The target is a DUF1905 domain-containing protein from Chitinophagaceae, or possibly one domain of it: MVIKKNAIIDQSDGMHFIGIDTPTAEKFSKKGIKRCICILNGKSSLHVALQSRKEEGYIIYISKRVLKELNLKKGVTVQLELKEDKSTFQFEEAIEWTEVLETDPEAKIIFDQLTPGNKRSILYLITRIKSSDKRIERSLHIAEQLKRGIHSAAKLLKK

The starting design is a minibinder of 63 residues: DDDVEELFRQLMDDDDKTMDFDTFLEIFHDEYYDDDDGDDDDDELDEAAQEAQELYLKYNGRR

Backbone model:
Amino acid sequence: MVIKKNAIIDQSDGMHFIGIDTPTAEKFSKKGIKRCICILNGKSSLHVALQSRKEEGYIIYISKRVLKELNLKKGVTVQLELKEDKSTFQFEEAIEWTEVLETDPEAKIIFDQLTPGNKRSILYLITRIKSSDKRIERSLHIAEQLKRGIHSAAKLLKK
Amino acid sequence: DDDVEELFRQLMDDDDKTMDFDTFLEIFHDEYYDDDDGDDDDDELDEAAQEAQELYLKYNGRR
Repeated sequence: MVIKKNAIIDQSDGMHFIGIDTPTAEKFSKKGIKRCICILNGKSSLHVALQSRKEEGYIIYISKRVLKELNLKKGVTVQLELKEDKSTFQFEEAIEWTEVLETDPEAKIIFDQLTPGNKRSILYLITRIKSSDKRIERSLHIAEQLKRGIHSAAKLLKK
Repeated sequence: DDDVEELFRQLMDDDDKTMDFDTFLEIFHDEYYDDDDGDDDDDELDEAAQEAQELYLKYNGRR
């Protein structure tokens, strides 16, 4: 199932988002689908969550990073395509993390057993680092923390 | 603090679904930390992750 429509980038309290009407969002939520691939203007695929808002239906949060990368801003109309995110992690992957886990089977076994949300949080902590050298360093640190029994995303970066 | 807690309440206003922590972390980091032109600042992200989890646990609890 693929939903295609025009949508407007909106902003409230600094947060940028795309509002999704309730009938459209329910086509996903009634099937238990909480995460989607969002394609804006036929370009980059984004891993997004459908977040419910009590009186506003559903939204897709759009980060400032994504807006900058796609040269988008509040008020812009975009072509929106939504479909179920069937990817392994439902999140952007980092080659540095993948390679670290390939060389550290103990850490990989632990990572593979984490909850999907924990996996996404770990990927976020790595993919937000712009320098590949620092992503490698972060990945090595996180792998060691996993082997020490520290699995919470907030604690992985602490000693 | 109080402003961050109010944002969290607004984001978590639907009773049928709690926001997953990873989604909350992305919003919290994007809203309250400037990720534009800084060098790779691991400390900023580390602080955001710790603060986000403290707030998330406060309002959702682990079950």

The site spans strands and helices. The target's strands present M15, R35, Q51 and Y61, with R53 and K54 on a nearby loop. Its helices present K64, R120, Y124, L125, K134, R138, A154 and L157, mixing positive charges with nonpolar surface. The binder has three helices and many acidic residues.

All structures and binding effects here are inferred by computation, and none has been measured. Each step makes replacements in the binder and is compared with the baseline, the best design up to that point.

What happens with E26Q in helix 2 and D42I in helix 3? The pair is predicted to strengthen binding and becomes the baseline. Binder Q26 rests against target F91 and Y124, just as the glutamate did. Position 42 gives up a salt bridge to target R138, and the isoleucine settles against target I129 and K134. A lysine has a long hydrocarbon stem, so this patch plausibly suits a nonpolar partner, although the step cannot separate the two replacements.

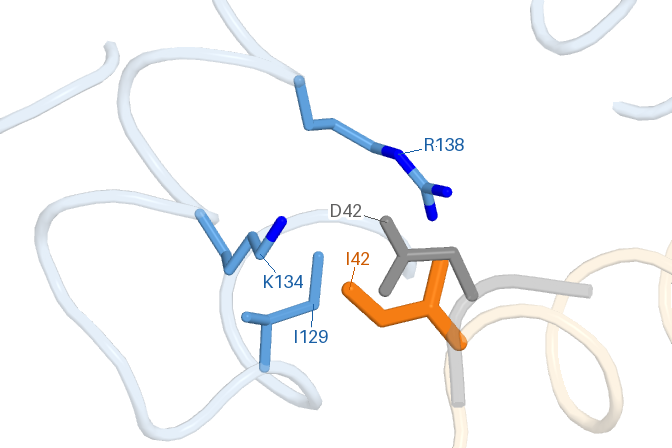
D42I with target I129, K134 and R138; in close-ups, old side chains are gray, new ones orange and target residues blue. The close-ups each come from a single predicted structure, whose polar contacts are dashed; the text goes by what most predictions agree on, which may be fewer bonds.

How does the binder take D14M, F21Y, L45Y and D46A? It is predicted to bind more weakly, and the baseline stays. The pose shifts, with binder M14 finding target M15 and I59. Binder Y45 meets target L157 where the leucine met L125, and Y21 only grazes the target. The alanine at 46 cannot keep the salt bridge to target R138, and binder D22 loses its bridge to target R35. The new nonpolar contacts apparently fail to make up for these losses.

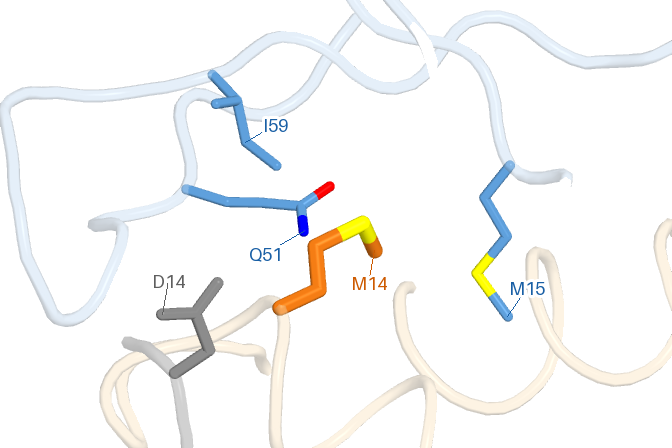
D14M with target M15, Q51 and I59, the old binder overlaid on the new pose.

What about L7F, F21Y and Q26K? These are expected to hurt badly and are dropped. Binder F7 adds a contact with target M15, Y21 moves from target S121 to A153, and K26 stays against target F91 and Y124. Binder L45 loses touch with target L125. A lysine may be unwelcome on so positive a surface, but the contacts do not account well for the size of the loss.

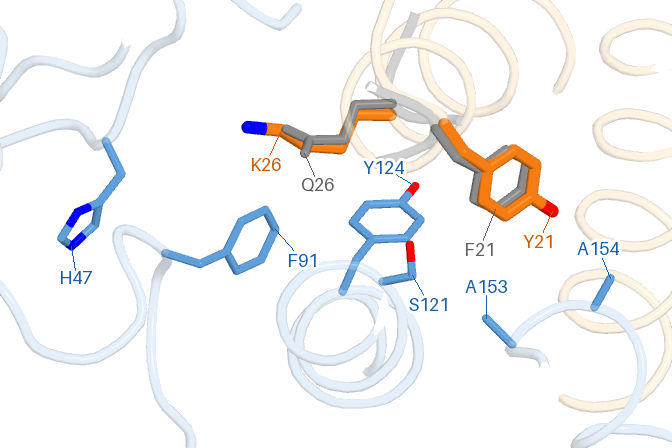
Q26K and F21Y with target F91, S121, Y124 and A153.

Where do D14W, M19T, D46M and Q53L lead? They are predicted to impair binding severely and are not kept. The variant has no reliable placement on the target, so its contacts cannot be read. In the baseline, binder M19 lies against target Q51 and D46 pairs with target R138. Threonine has less reach and methionine has no charge, either of which could matter.

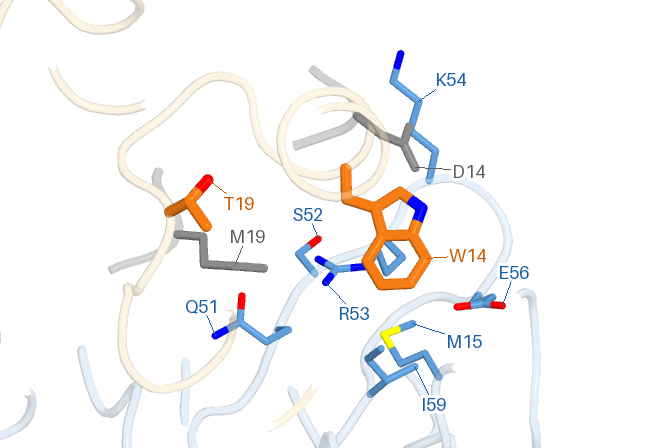
D14W and M19T with target M15, Q51, R53 and K54, the variant overlaid on the earlier pose.

What do I27K and E31R do in helix 2? They are predicted to diminish binding, leaving the baseline in place. Binder K27 keeps the isoleucine's contacts with target M15 and Y61 and adds a hydrogen bond to target Q51, while R31 bonds to the backbone of target D13. Binder M19, however, loses target Q51. Placing a charge against methionine and an aromatic ring may cost more than the hydrogen bonds return.

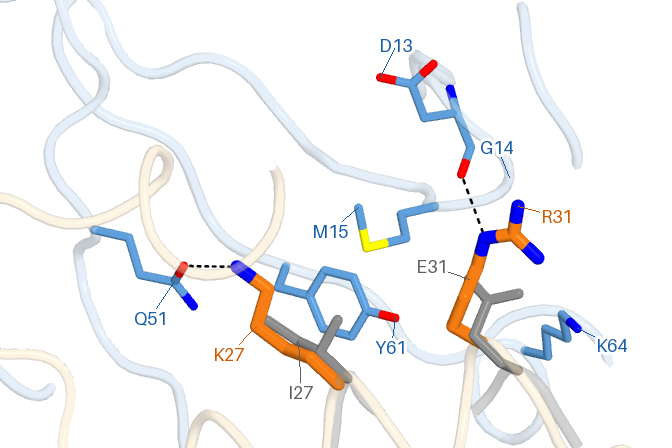
E31R and I27K with target D13, M15, Q51 and Y61.

How do D15E, K17A, L25K and Q50R fare? The set is predicted to weaken binding sharply and is discarded. No dependable pose emerges. Of these binder positions, only L25 has a firm contact in the baseline, against the ring of target Y124. Swapping that nonpolar partner for a charge is a reasonable suspect, though an unproven one.

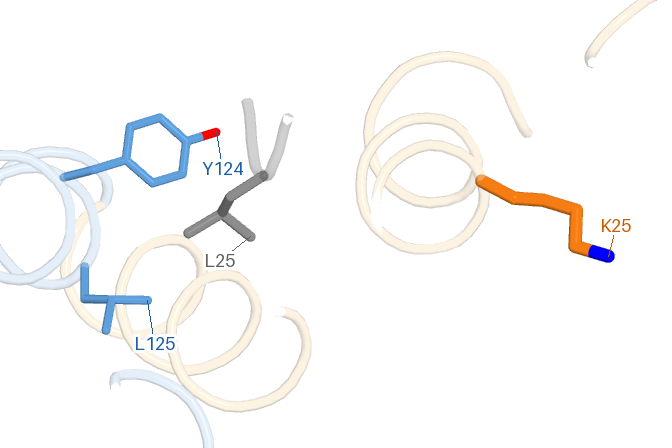
L25K with target Y124 and L125, the variant overlaid on the earlier pose.

What comes of D15N, T18G and Q50A? Predicted binding is about the same, so the baseline holds. All three original side chains only brush the target. Binder N15 gains a hydrogen bond to target Q51, while G18 and A50 remain marginal and binder D40 loses contacts with target I129 and K130. These positions seem tolerant, or else the gains and losses cancel.

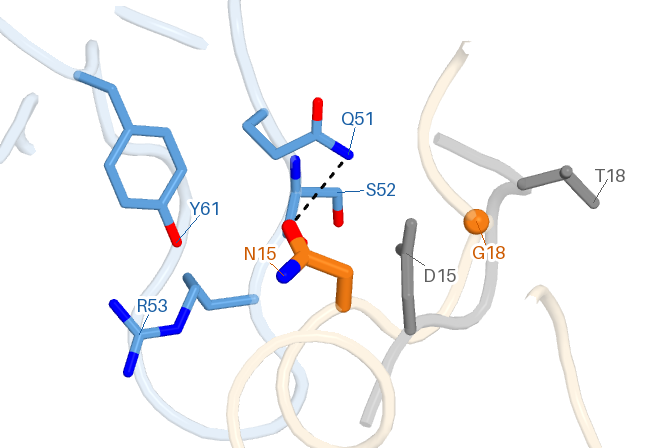
D15N and T18G with target Q51, S52, R53 and Y61.

What follows from D30G in helix 2 and G38S in the loop after it? The design is predicted to bind much more weakly, and the pair is set aside. Binder D30 hydrogen-bonds to target Y61 and the backbone of K64 while nestling against S63. Glycine leaves only a faint touch on target K64 and may also loosen the helix. Binder S38 loses the backbone hydrogen bond that G38 made to target K130, so both positions give something up.

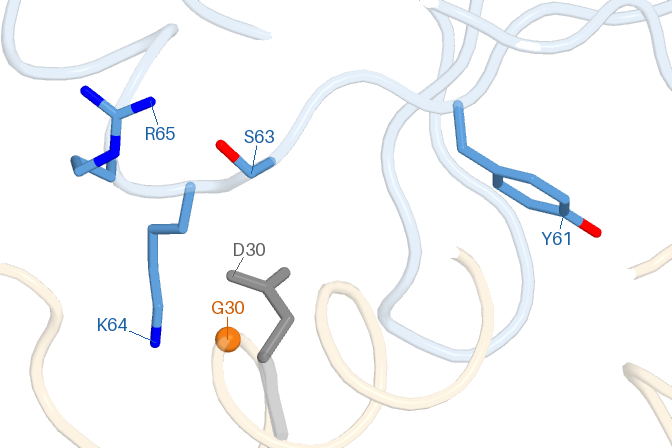
D30G with target Y61, S63, K64 and R65.

What if helix 2 takes D22I, I27W and D30T? This is expected to hurt greatly, and the baseline is unchanged. The binder no longer has a trustworthy pose. Isoleucine cannot reproduce the salt bridges from binder D22 to target R35 and R120. Tryptophan may crowd target M15 and Y61, and threonine may not reproduce the hydrogen bonds of binder D30. Any of these could be responsible.

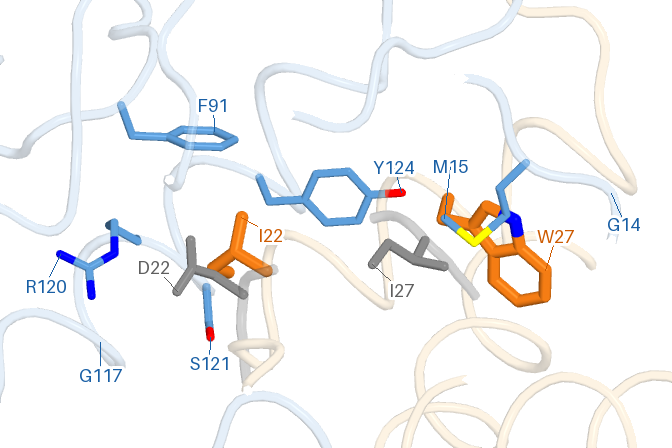
D22I and I27W with target M15, R120, S121 and Y124.

What is the effect of D16F, E31H and Q53E? They are predicted to boost binding, and all three enter the baseline. Loop position 16 had no stable contact, but as phenylalanine it lies against target M15, Q51, R53 and I59. Nearby, binder D15 and K17 pair their backbones with target K54 and S52, and binder H31 makes a backbone hydrogen bond to target K64.

In helix 3, binder E53 hydrogen-bonds to target S152 and the backbone of A153 and A154. A carboxylate suits the exposed backbone NH groups at the start of a helix, which may be its role here. No one replacement can claim the gain.

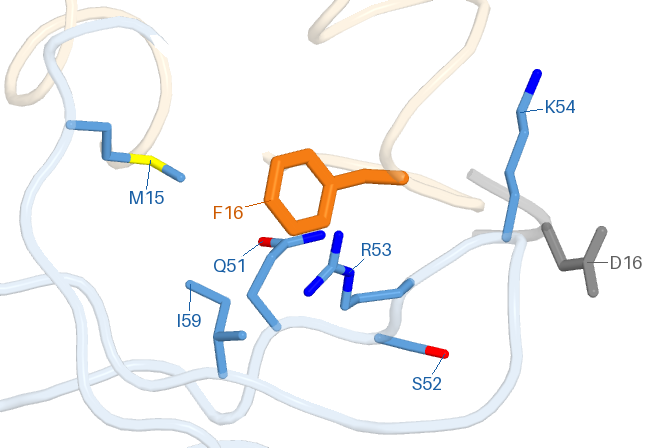
D16F with target M15, Q51, R53 and I59, the old binder overlaid on the new pose.

What happens when those positions change again, with F16Y and E53Y? The pair is predicted to impair binding greatly and is not adopted. Binder Y16 keeps target M15 and R53 but loses Q51 and I59, and binder K17 no longer pairs with the backbone of target S52. Binder Y53 still touches target A154, without the glutamate's hydrogen bonds. Tyrosine's bulk appears a poor substitute for that carboxylate, though the loop may share the blame.

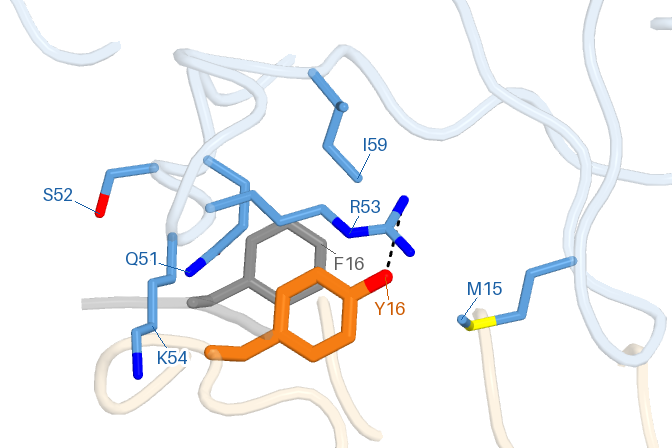
F16Y with target M15, Q51, R53 and I59.

How does the baseline respond to D14W, M19H and D46V? The variant is predicted to bind far more weakly and is dropped. Its position on the target is too uncertain to interpret. Valine removes the charge that pairs with target R138, and histidine replaces the flexible methionine beside target Q51. The earlier step that changed these same three binder positions also lost its pose, but neither step identifies the culprit.

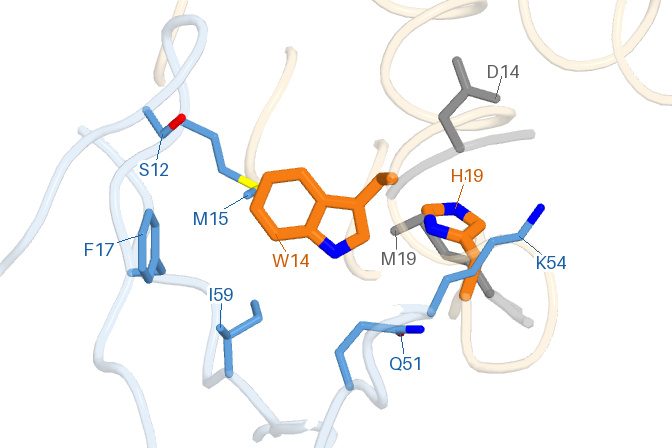
D14W and M19H with target M15, Q51 and K54, the variant overlaid on the earlier pose.

What about D20V, I42R, D46A and A49I? They are predicted to diminish binding steeply and go no further. Again there is no credible pose. The baseline's salt bridges from binder D20 to target R120 and from D46 to target R138 become impossible, and arginine arrives at a position facing target K134. Charge mismatch is a plausible reading, while the effect of isoleucine at 49 stays unknown.

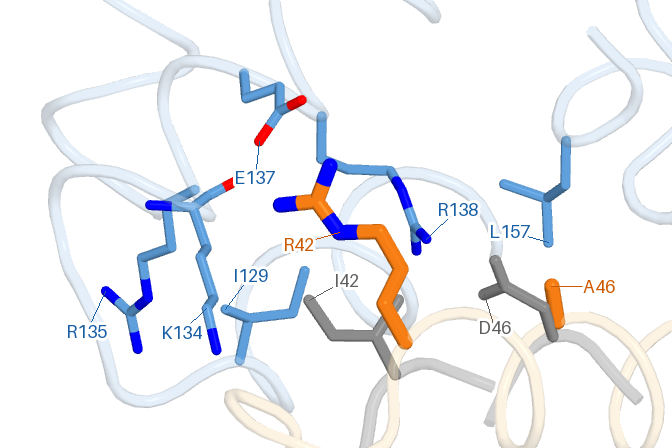
I42R and D46A with target I129, K134, R138 and L157, the variant overlaid on the earlier pose.

What do L7M and D20T change? They are expected to make little difference, and the baseline stands. Binder M7 touches target D13 as the leucine did. Binder T20 gives up the salt bridge and only skims target R120. That bridge therefore looks dispensable, perhaps because binder D22 also serves the same arginine.

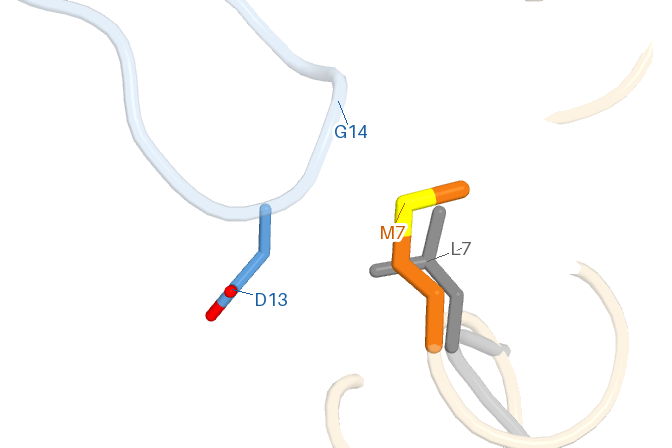
L7M with target D13 and G14.

Where do K17E, F21Y, D35S and Q50E leave the design? They are predicted to weaken binding and are not retained. Binder E50 gains a salt bridge to target K158, but S35 loses one to target K68. Binder E17 keeps target K54 while losing R53 and the backbone pairing with S52, and Y21 touches target A153 as before. Adding acids evidently does not guarantee a predicted gain, even against a positive surface.

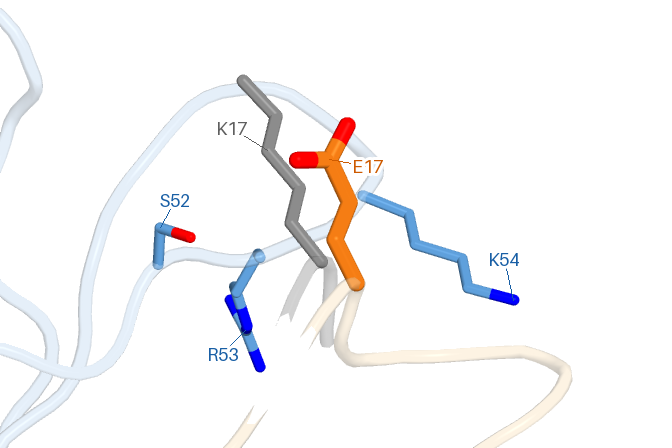
K17E with target S52, R53 and K54.

What results from D15S, K17G, G38S and A49V? The set is predicted to improve binding and becomes the baseline. Alanine at 49 hardly reaches the target, whereas valine fits against target L125, A153, A154 and L157, probably filling a nonpolar hollow. Serine at 15 removes a negative charge near target D13, though the backbone bonds from binder positions 15 and 17 are lost.

Binder F16 leaves target M15, Q51 and I59, while binder L7, F8 and L11 close in on M15. Neither G17 nor S38 holds a lasting contact. Since G38S is tolerated here, D30G looks the likelier cause of the earlier loss from that pair.

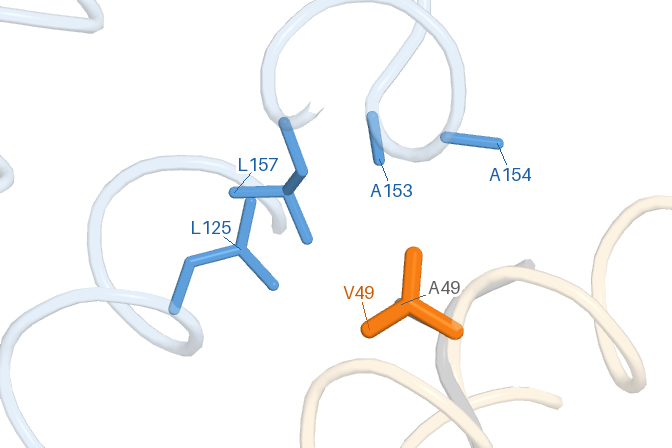
A49V with target L125, A153, A154 and L157.

How do L11M, D20R and D46N compare? They are expected to hurt, so the baseline remains. Binder M11 keeps target M15 but loses Y61. Binder N46 still hydrogen-bonds to target R138, without the charge pairing. Binder R20 loses the bridge to target R120 and sits near target K34. Given that threonine was tolerated at 20, any cost there more likely comes from repulsion than from the missing bridge.

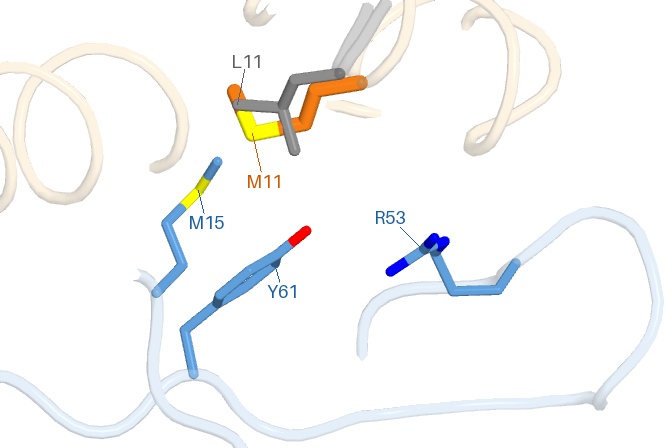
L11M with target M15, R53 and Y61.

What do M19S, D22S and V49E bring? They are predicted to weaken binding substantially and are not carried forward. Binder S19 falls away from target Q51 and Y61, and S22 loses the salt bridges to target R35 and R120. Binder E49 finds polar partners in target Y124 and R128 but abandons the nonpolar hollow, while binder L7 and F8 lose target M15. The new polar contacts seem a poor trade.

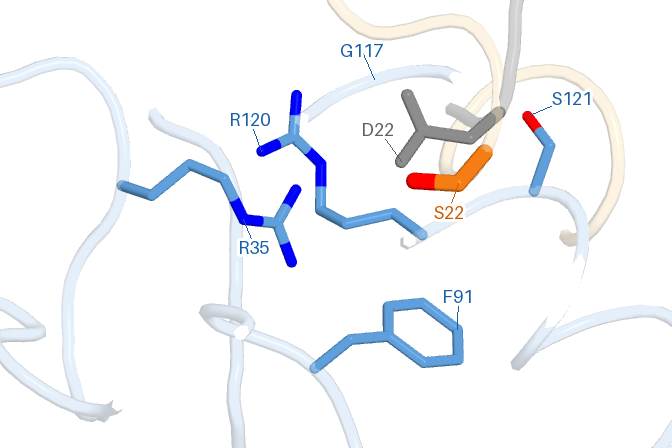
D22S with target R35, F91, R120 and S121.

The best design overall carries D15S, D16F, K17G, E26Q, E31H, G38S, D42I, A49V and Q53E. It has a confidently modelled interface and is predicted to bind far more tightly than the start: DDDVEELFRQLMDDSFGTMDFDTFLQIFHDHYYDDDDSDDDIDELDEAVQEAEELYLKYNGRR

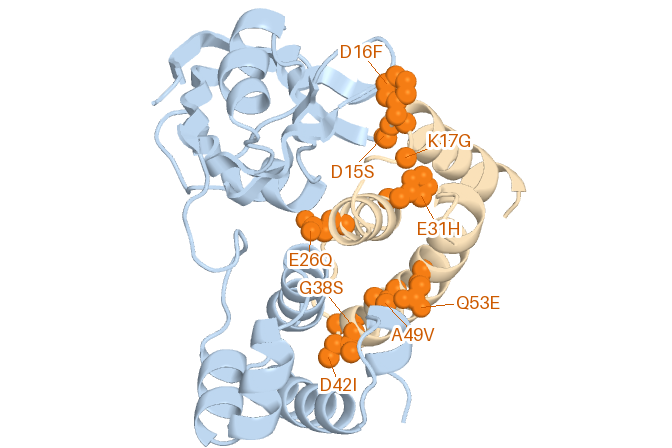
The final complex, with the target pale blue, the binder pale orange and side chains that differ from the start as orange spheres.

For this target, the predictions favor nonpolar contacts framed by well-placed acids, with the caution that every step changed several residues together. Binder L7, F8, L11 and I27 gather around target M15, M19 reaches target Q51 and Y61, and F16 lies against target R53 and K54. Binder L25 and L45 cover target Y124, I42 meets target I129 and K134, and a compact V49 sits among target L125, A153, A154 and L157.

The favored acids are binder D22 for target R35 and R120, D46 for target R138, D30 for the backbone of target K64, and E53 for target S152 and the backbone of A154. The acid at binder position 20 appears optional.

The predictions argue against removing those four favored acids, replacing binder M19, or putting charges at nonpolar binder positions 25, 27, 42 and 49. Arginine at 20, tryptophan at 14 and tyrosine at 16, 21 or 53 also appear only in designs predicted to bind more weakly.